# Mutating a nanobody against a Clostridium WYL domain-containing protein

The starting design was a 119-residue nanobody, seated with its three CDRs and part of its framework against a WYL domain-containing protein from Clostridium. All structures and binding outcomes here were computed, and none was measured in an experiment.

Target sequence: MNKEFVQAVHEKKLILLKFHSNEKGIITRTCVPFDFGPSKIYKDGQNRYHFYDLDSPSNNHNLSILPTQIINIEVLSKSFEPSDFVTWSKINWFLKRDWGKYS

Starting nanobody: QVQLVESGGGLVQAGGSLRLSCGASGTIGDDVLVGWYRQASGKQRELVASIYRGDVTNYADSVKGRFTISRDNAKNTVYLQMNSLKPEDTAVYYCKAHNLASRGGAEYWGQGTQVTVSS

The predicted pose of the binder on its target:
């Protein structure tokens, strides 16, 4: 598991994610790191990194990518609040974290 | 409610420069990400540059070294300085504000400003 991703989840830090986009080539996004585990959208059982993409040009901010798509993760000095991004009531993380009531 | 107004677009020759401005009416808050996006005719909208709280920046590779995003908090305005313009920079440029402290109606888009770069 990517060490920068895990650090950013535990420390609640924003990241710059550089990655191979399936449709757009190599791009960089300002993200909130969410989780690492299987995706409900991709029916291949493979673990993906899940992010909230703050820079998304559309209403779809969910970003889920394979480990091989990551080029670089830079952990930023700015923090995020889980309450701003976790808007669902049933929370079931693969990667354990201490996000208070959003754990 | 926040309204965003872009200005500074126009027609310019290749190699020229333009400065786009994104002014906000109303309160955006301190935890805001402001981005410039562009959409060329027949293409998907793409990120050009973004700035968080005045100092954390992200640039598309196609504009790195040519474009600079900056924020003037006193004027509640975000700028995109575009140098060494190329015909492929021709697009409608949109400003977006995303308030990290809220969800739902937290994203605000401007109506866009046309940039046309002639060869």
């Amino acid at each position: 598991m990517n060490k920068e991703f895990v650090q950013a989840v535990h420390e609640k830090k924003l990241i710059l994610l550089k990655f191979h986009s399936n449709e757009k080539g190599i791009i960089t996004r300002t993200c909130v790191p969410f989780d690492f585990g299987p995706s409900k959208i991709y029916k291949d059982g493979q673990n993906r990194y899940h992010f909230y993409d703050l820079d998304s040009p559309s209403n779809n901010h969910n970003l889920s990518i394979l480990p091989t798509q990551i080029i670089n993760i830079e952990v930023l000095s700015k923090s995020f609040e889980p309450s701003d991004f976790v808007t669902w009531s049933k929370i079931n993380w693969f990667l354990k974290r201490d996000w208070g009531k959003y754990s | 409610q926040v309204q965003l107004v872009e200005s500074g677009g126009g027609l310019v020759q290749a190699g020229g420069s333009l400065r786009l401005s994104c002014g906000a009416s109303g309160t955006i808050g301190d935890d805001v990400l402001v981005g410039w996006y562009r959409q060329a005719s027949g293409k998907q909208r793409e990120l050009v540059a973004s700035i968080y709280r005045g100092d954390v920046t992200n640039y598309a590779d196609s504009v790195k070294g040519r474009f600079t995003i900056s924020r003037d908090n006193a004027k509640n305005t975000v700028y995109l300085q575009m140098n060494s313009l190329k015909p492929e920079d021709t697009a409608v440029y949109y400003c977006k504000a995303h308030n990290l402290a809220s969800r739902g109606g937290a994203e605000y888009w401007g109506q866009g400003t046309q940039v046309t770069v002639s060869s």

Numbering runs sequentially along each chain and follows no antibody scheme. The interface centred on the target's L54 to P57 loop. Binder S50 and N58 hydrogen-bonded to target D55, binder Y37 and K96 held the loop's backbone, and framework residues Y37, R45 and W109 lay against target P57. On one side CDR2 met target L14 and K78, and on the other CDR3 reached target Y52, H61, F85 and T87.

Each step mutated the parent sequence, meaning the best binder found up to that point.

## Step 1: position 52

The predicted outcome of Y to D at position 52 was a large loss relative to the parent sequence. The CDR2 tyrosine had rested against target L14 and K78, and the variant could not be placed reliably. Aspartate might seem a natural partner for lysine, but this site probably needed the ring's broad surface.

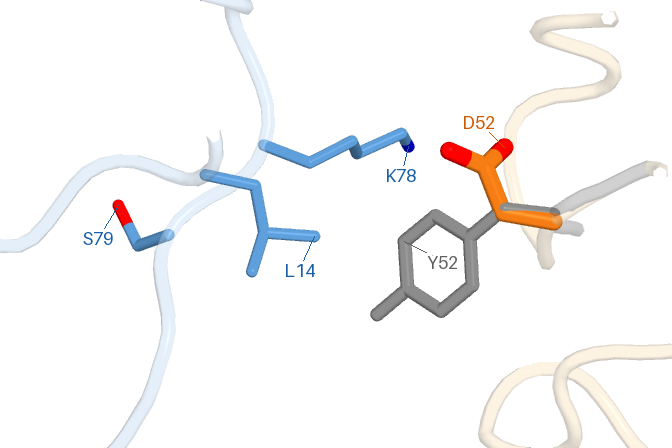
Y to D at position 52 near target L14 and K78, overlaid on the parent's pose, with the old side chain gray, the new one orange and target residues blue. Each close-up shows one of several predicted models, with close polar atoms joined by dashes; a bond that most other predictions lack is treated as absent in the text.

## Step 2: position 55

With D to Q at position 55, predicted engagement with the target weakened. This CDR2 residue went from grazing target K78 to grazing target L76. Binder D31 gained a salt bridge to target K78, among other new contacts, but binder Y52 and N58 came away from target L14 and L16, respectively. The lost packing may have outweighed the gains.

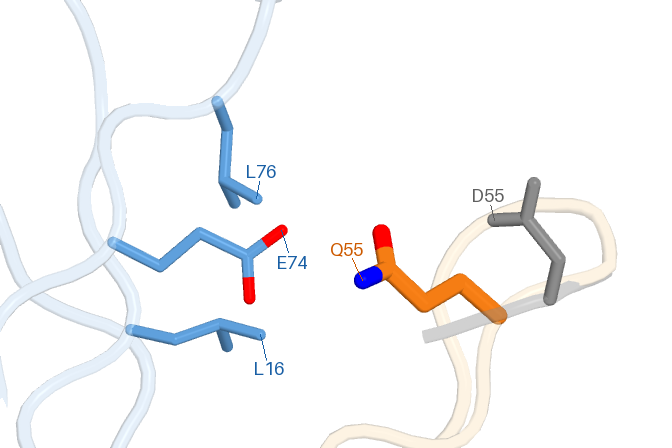
D to Q at position 55 in the variant's pose, with target L16, E74 and L76.

## Step 3: position 103

R to P at position 103 was expected to come out about level with the parent sequence, and was not kept. The CDR3 arginine had leaned on target T87, whereas proline only brushed target D84. The arginine's contact apparently contributed little.

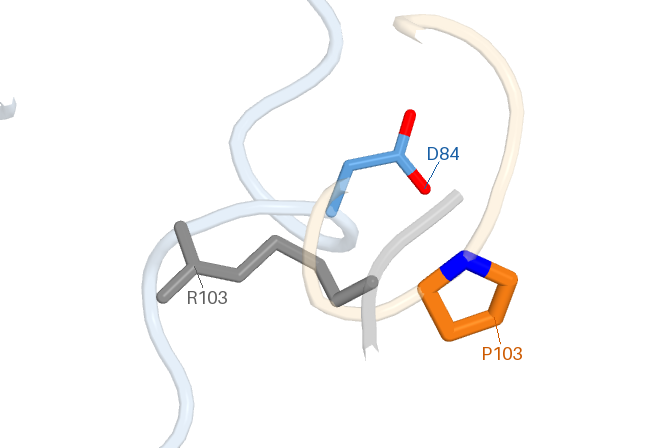
R to P at position 103 in the variant's pose, beside target D84.

## Step 4: positions 33, 52 and 98

Judged against the parent sequence, L to Y at position 33, Y to D at position 52 and H to Q at position 98 greatly diminished predicted binding. The old residues had covered target L54, L14, K78 and Y52, and no dependable pose emerged without them. The aspartate had already been damaging alone, so little could be read into its companions.

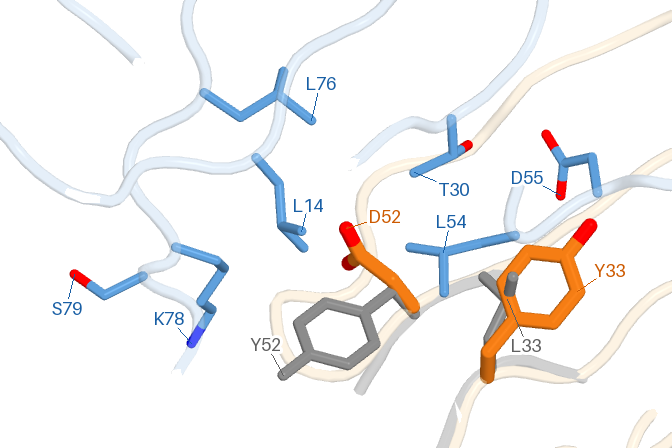
Y to D at position 52 and L to Y at position 33, overlaid on the parent's pose near target L14, L54, D55 and K78.

## Step 5: positions 58, 98 and 101

Combining N to I at position 58, H to F at position 98 and A to S at position 101 gave a large predicted loss. The binder's placement became uncertain. Its N58 had hydrogen-bonded to target D55 and the T28 backbone, which an isoleucine side chain cannot do. That was a plausible cause, though inseparable from the changes near target Y52 and D84.

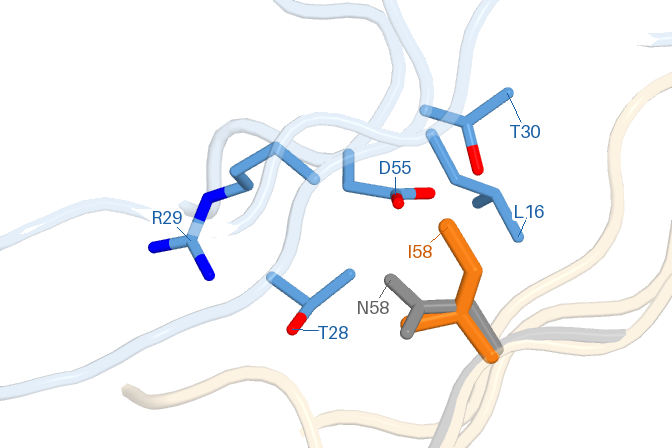
N to I at position 58, overlaid on the parent's pose near target L16, T28 and D55.

## Step 6: position 100

After L to Y at position 100, modelled engagement fell sharply. Tyrosine still met target L54 and F85, and binder D31 gained a salt bridge to target K78, but packing against target L14, T87 and H61 disappeared elsewhere. The bulkier ring may have been accommodated at the expense of the surrounding fit.

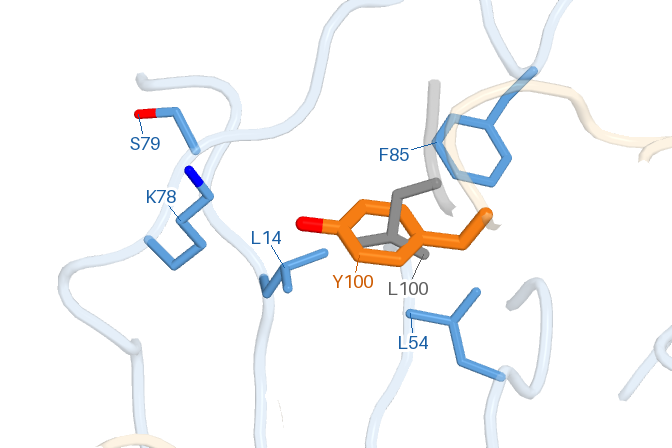
L to Y at position 100, with target L14, L54, K78 and F85.

## Step 7: position 100

L to N at position 100 was expected to finish far behind the parent sequence. Asparagine made no lasting contact and the binder shifted, losing its Y37 packing and S50 hydrogen bond with target D55, and its R45 packing with target P57. A small polar group was probably a poor match for the hydrophobic target residues L54 and F85.

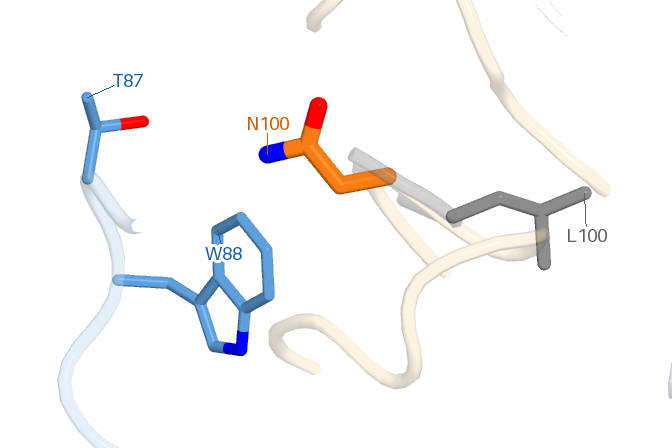
L to N at position 100 in the variant's pose, with target T87 and W88.

## Step 8: positions 33, 58 and 102

Together, L to F at position 33, N to S at position 58 and S to N at position 102 conferred much weaker predicted binding. No convincing arrangement of the complex was found. Serine may have been too short to bridge target T28 and D55 as asparagine had, although the mutations beside target L54 and D84 could also have contributed.

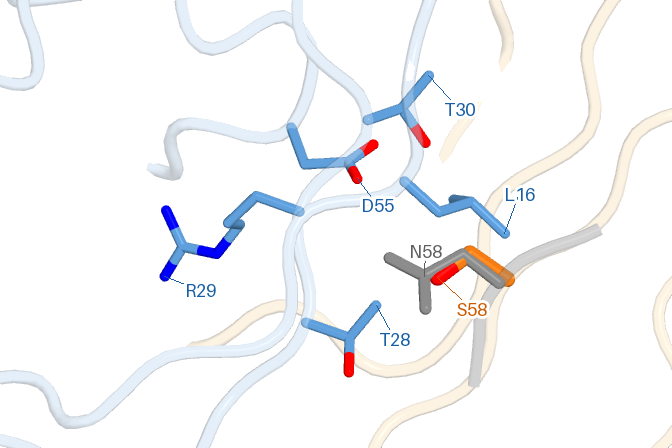
N to S at position 58, with target L16, T28 and D55.

## Step 9: position 98

The computed result of H to I at position 98 was a large loss. Histidine had lain against target Y52, while isoleucine only skimmed target L54 and H61, and binder E107 stopped packing against that H61. A branched aliphatic side chain seemed a poor substitute for the flat, polar ring.

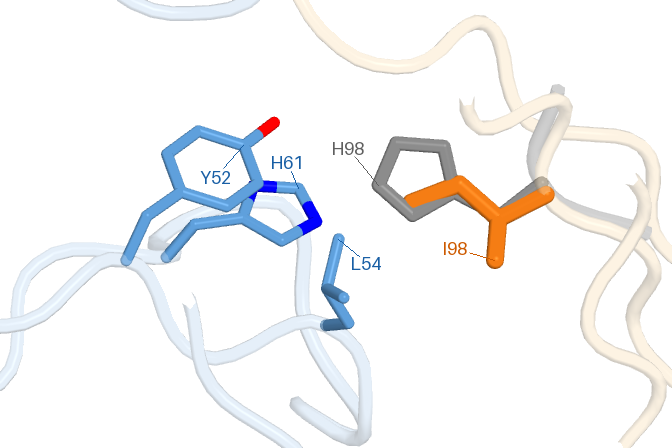
H to I at position 98, with target Y52, L54 and H61.

## Step 10: position 58

With N to D at position 58, predicted engagement dropped steeply, leaving no trustworthy pose. Aspartate keeps asparagine's shape but trades its hydrogen-bond donor for a negative charge. Next to target D55 and the T28 backbone, that probably replaced favorable bonding with repulsion.

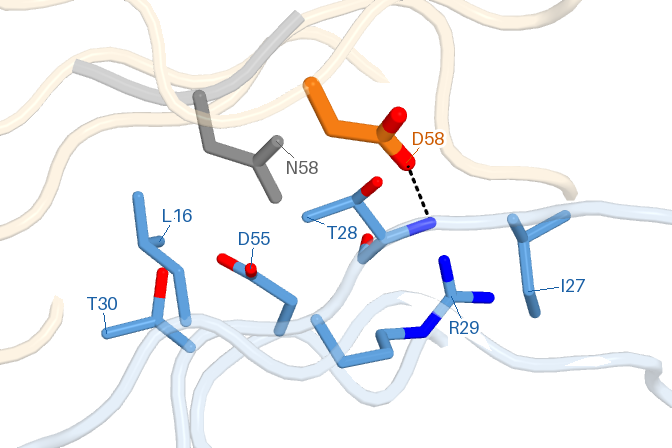
N to D at position 58, with target L16, T28, T30 and D55.

## Step 11: positions 55, 57 and 107

A variant with D to N at position 55, T to S at position 57 and E to Q at position 107 was expected to trail the parent sequence badly. Binder N55 lost a marginal contact with target K78, binder S57 gained a hydrogen bond to target T30, and binder Q107 still held target H61. Packing against target L14 and T87 was lost elsewhere, but these modest changes did not readily explain so large a drop.

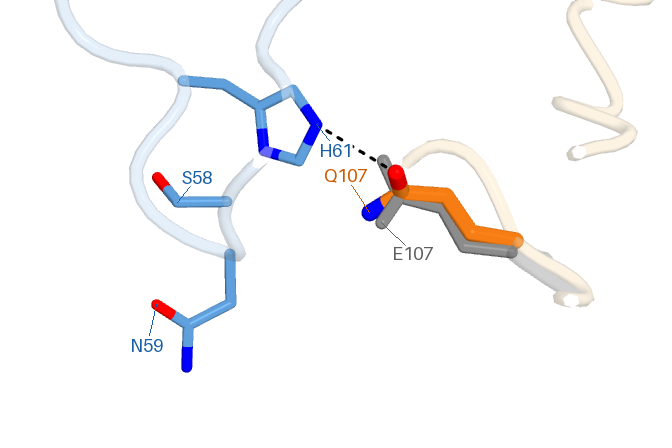
E to Q at position 107, with target S58, N59 and H61.

## Step 12: positions 33, 102 and 103

Compared with the parent sequence, L to F at position 33, S to V at position 102 and R to K at position 103 greatly reduced predicted binding. The original residues had sat by target L54, D84 and T87, respectively, and the variant found no reliable seat. Phenylalanine at position 33 was shared with step 8, which made it a suspect, but it was not tried alone.

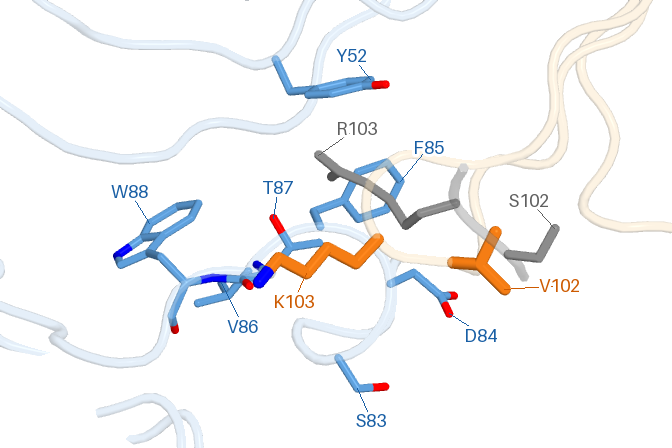
R to K at position 103 and S to V at position 102, overlaid on the parent's pose near target D84, F85 and T87.

## Step 13: position 100

For L to R at position 100, the prediction was a large loss. The pose was too uncertain to interpret, but arginine would have brought a long, charged side chain to target L54 and F85. Taken with tyrosine and asparagine, it suggested a site suited to leucine's size and nonpolar character.

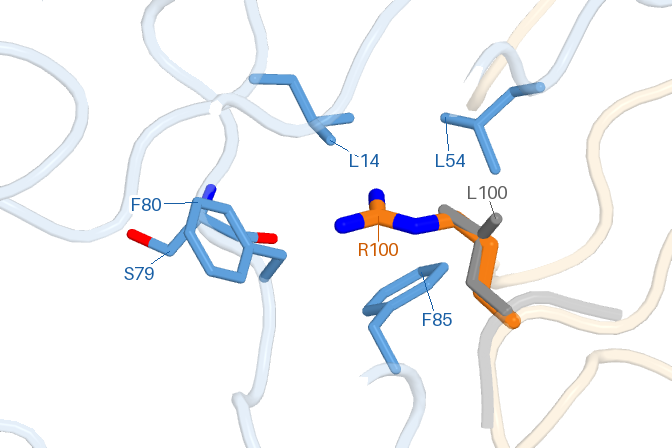
L to R at position 100, overlaid on the parent's pose near target L14, L54, F80 and F85.

## Step 14: position 53

With R to G at position 53, predicted engagement strengthened, and the variant became the parent sequence. Arginine had pressed against target K78, putting like charges close together, while glycine made no persistent contact. Relief of that repulsion was the likeliest explanation. Binder H98 also took over from E107 in packing against target H61.

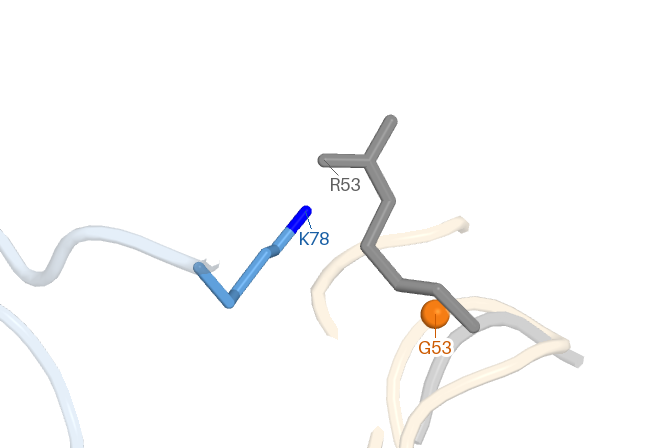
R to G at position 53, beside target K78.

## Step 15: positions 33, 52 and 105

The combination of L to Y at position 33, Y to W at position 52 and G to F at position 105 was expected to come out far ahead of the parent sequence, and all three mutations were carried forward.

Binder Y33 kept the packing against target L54, extended it to D55, and hydrogen-bonded to both D55 and the L54 backbone. Binder W52 covered target L14 and K78 with a larger ring. Where glycine had made no stable contact, binder F105 settled against target V32, Y52, D84 and F85. Elsewhere, binder Y37 picked up target S56 and binder H98 left target H61. Both the new hydrogen bonds and the burial of a largely hydrophobic patch plausibly helped, but no single mutation could be credited.

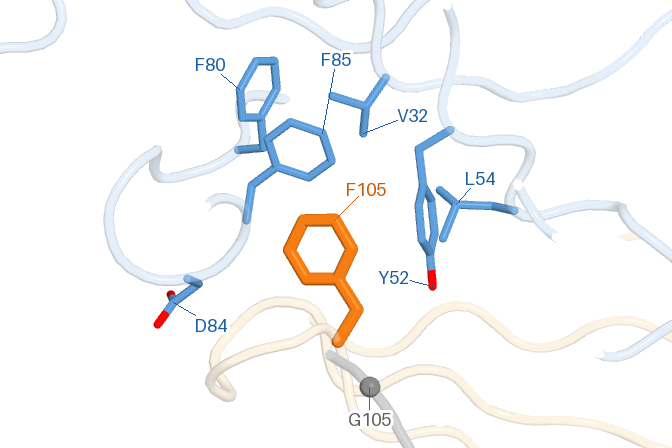
G to F at position 105, with target V32, Y52, D84 and F85.

## Step 16: position 102

Judged against the new parent sequence, S to A at position 102 left predicted binding essentially unchanged, and was not adopted. Both side chains only grazed target D84, so the serine hydroxyl appeared dispensable.

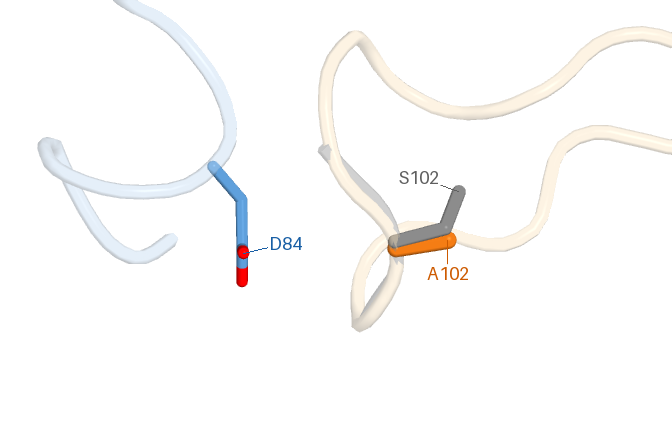
S to A at position 102, beside target D84.

## Step 17: positions 50, 96 and 104

The modelled outcome of S to Q at position 50, K to H at position 96 and G to L at position 104 was a large loss, with no credible pose. Each original residue had supplied hydrogen bonding: serine to target D55, lysine to the backbone of target L54 and S56, and glycine, backbone to backbone, to target D84. Disturbing any of these could have been responsible.

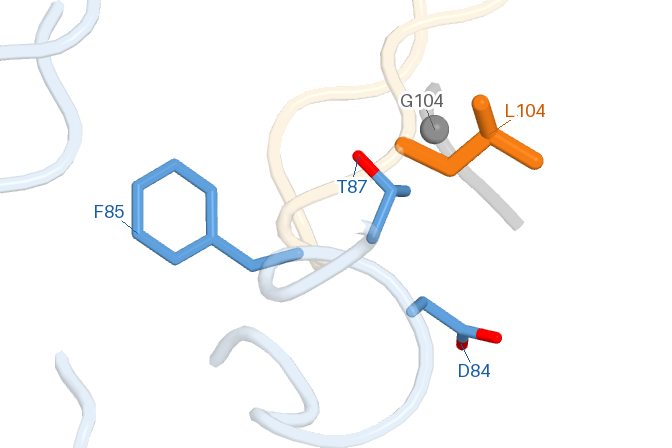
G to L at position 104, overlaid on the parent's pose near target D84, F85 and T87.

## Step 18: positions 33, 103 and 105

With Y to H at position 33, R to L at position 103 and F to L at position 105, predicted engagement faded. Binder H33 kept its packing and its hydrogen bond to target D55 but lost the one to the target L54 backbone. Position 103 left target T87 for F85 and took over binder G104's backbone bond to target D84. Binder L105 lost hold of the patch phenylalanine had covered, although binder H98 gained a hydrogen bond to target Y52. The missing aromatic packing was a plausible cause, but was not isolated.

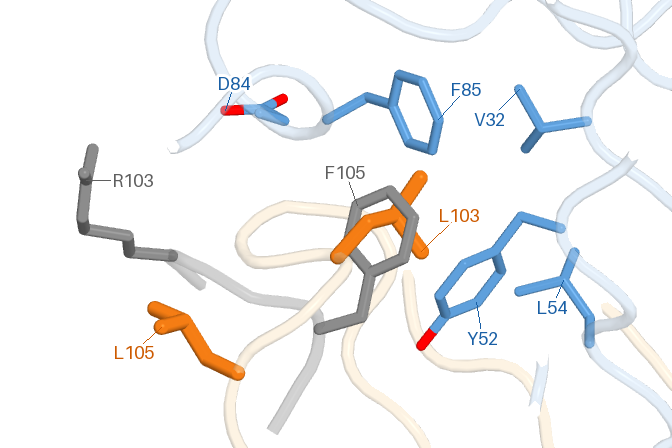
R to L at position 103 and F to L at position 105 in the variant's pose, with target V32, Y52, D84 and F85.

## Step 19: positions 33, 96 and 100

Y to L at position 33, K to I at position 96 and L to I at position 100 were together expected to fall far behind the parent sequence. Binder L33 touched target T30 and L54 without tyrosine's hydrogen bonds, and binder I96 gave up lysine's grip on the target loop's backbone. Binder I100 met target L14, L54 and K78, while binder R103 lost its bond to the target T87 backbone. Extra nonpolar contact apparently could not replace the lost hydrogen bonding.

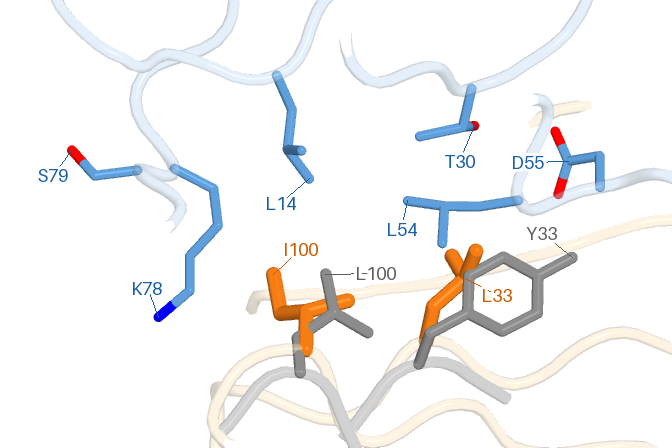
L to I at position 100 and Y to L at position 33, with target L14, T30, L54, D55 and K78.

## The final design and what the target wants

The best design came from step 15 and was predicted to bind far better than the start, with a confidently modelled interface. It carried L to Y at position 33, Y to W at position 52, R to G at position 53 and G to F at position 105.

Final nanobody: QVQLVESGGGLVQAGGSLRLSCGASGTIGDDVYVGWYRQASGKQRELVASIWGGDVTNYADSVKGRFTISRDNAKNTVYLQMNSLKPEDTAVYYCKAHNLASRGFAEYWGQGTQVTVSS

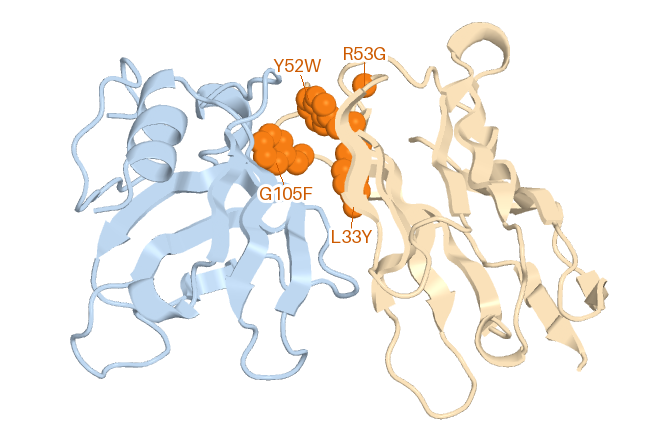
The final complex, with the target pale blue, the binder pale orange and the side chains that differ from the start as orange spheres.

The predictions favored a polar grip on the target's L54 to P57 loop. Binder Y33, S50 and N58 hydrogen-bonded to target D55, while binder Y33, Y37, R45 and K96 bonded to the loop's backbone and the framework packed around target P57.

Around that core, they favored an aromatic ring at binder position 52 against target L14 and K78, and histidine at 98 and leucine at 100 beside target L54. As part of a combined change, they also favored phenylalanine at 105 over target V32, Y52 and F85. Binder positions 102 and 103 tolerated the single mutations tried.

The predictions argued against aspartate at binder position 52 or 58, glutamine at 55, isoleucine at 98, and bulkier or polar replacements for leucine at 100. At position 53 they preferred glycine to arginine, which suggested keeping positive charge away from target K78.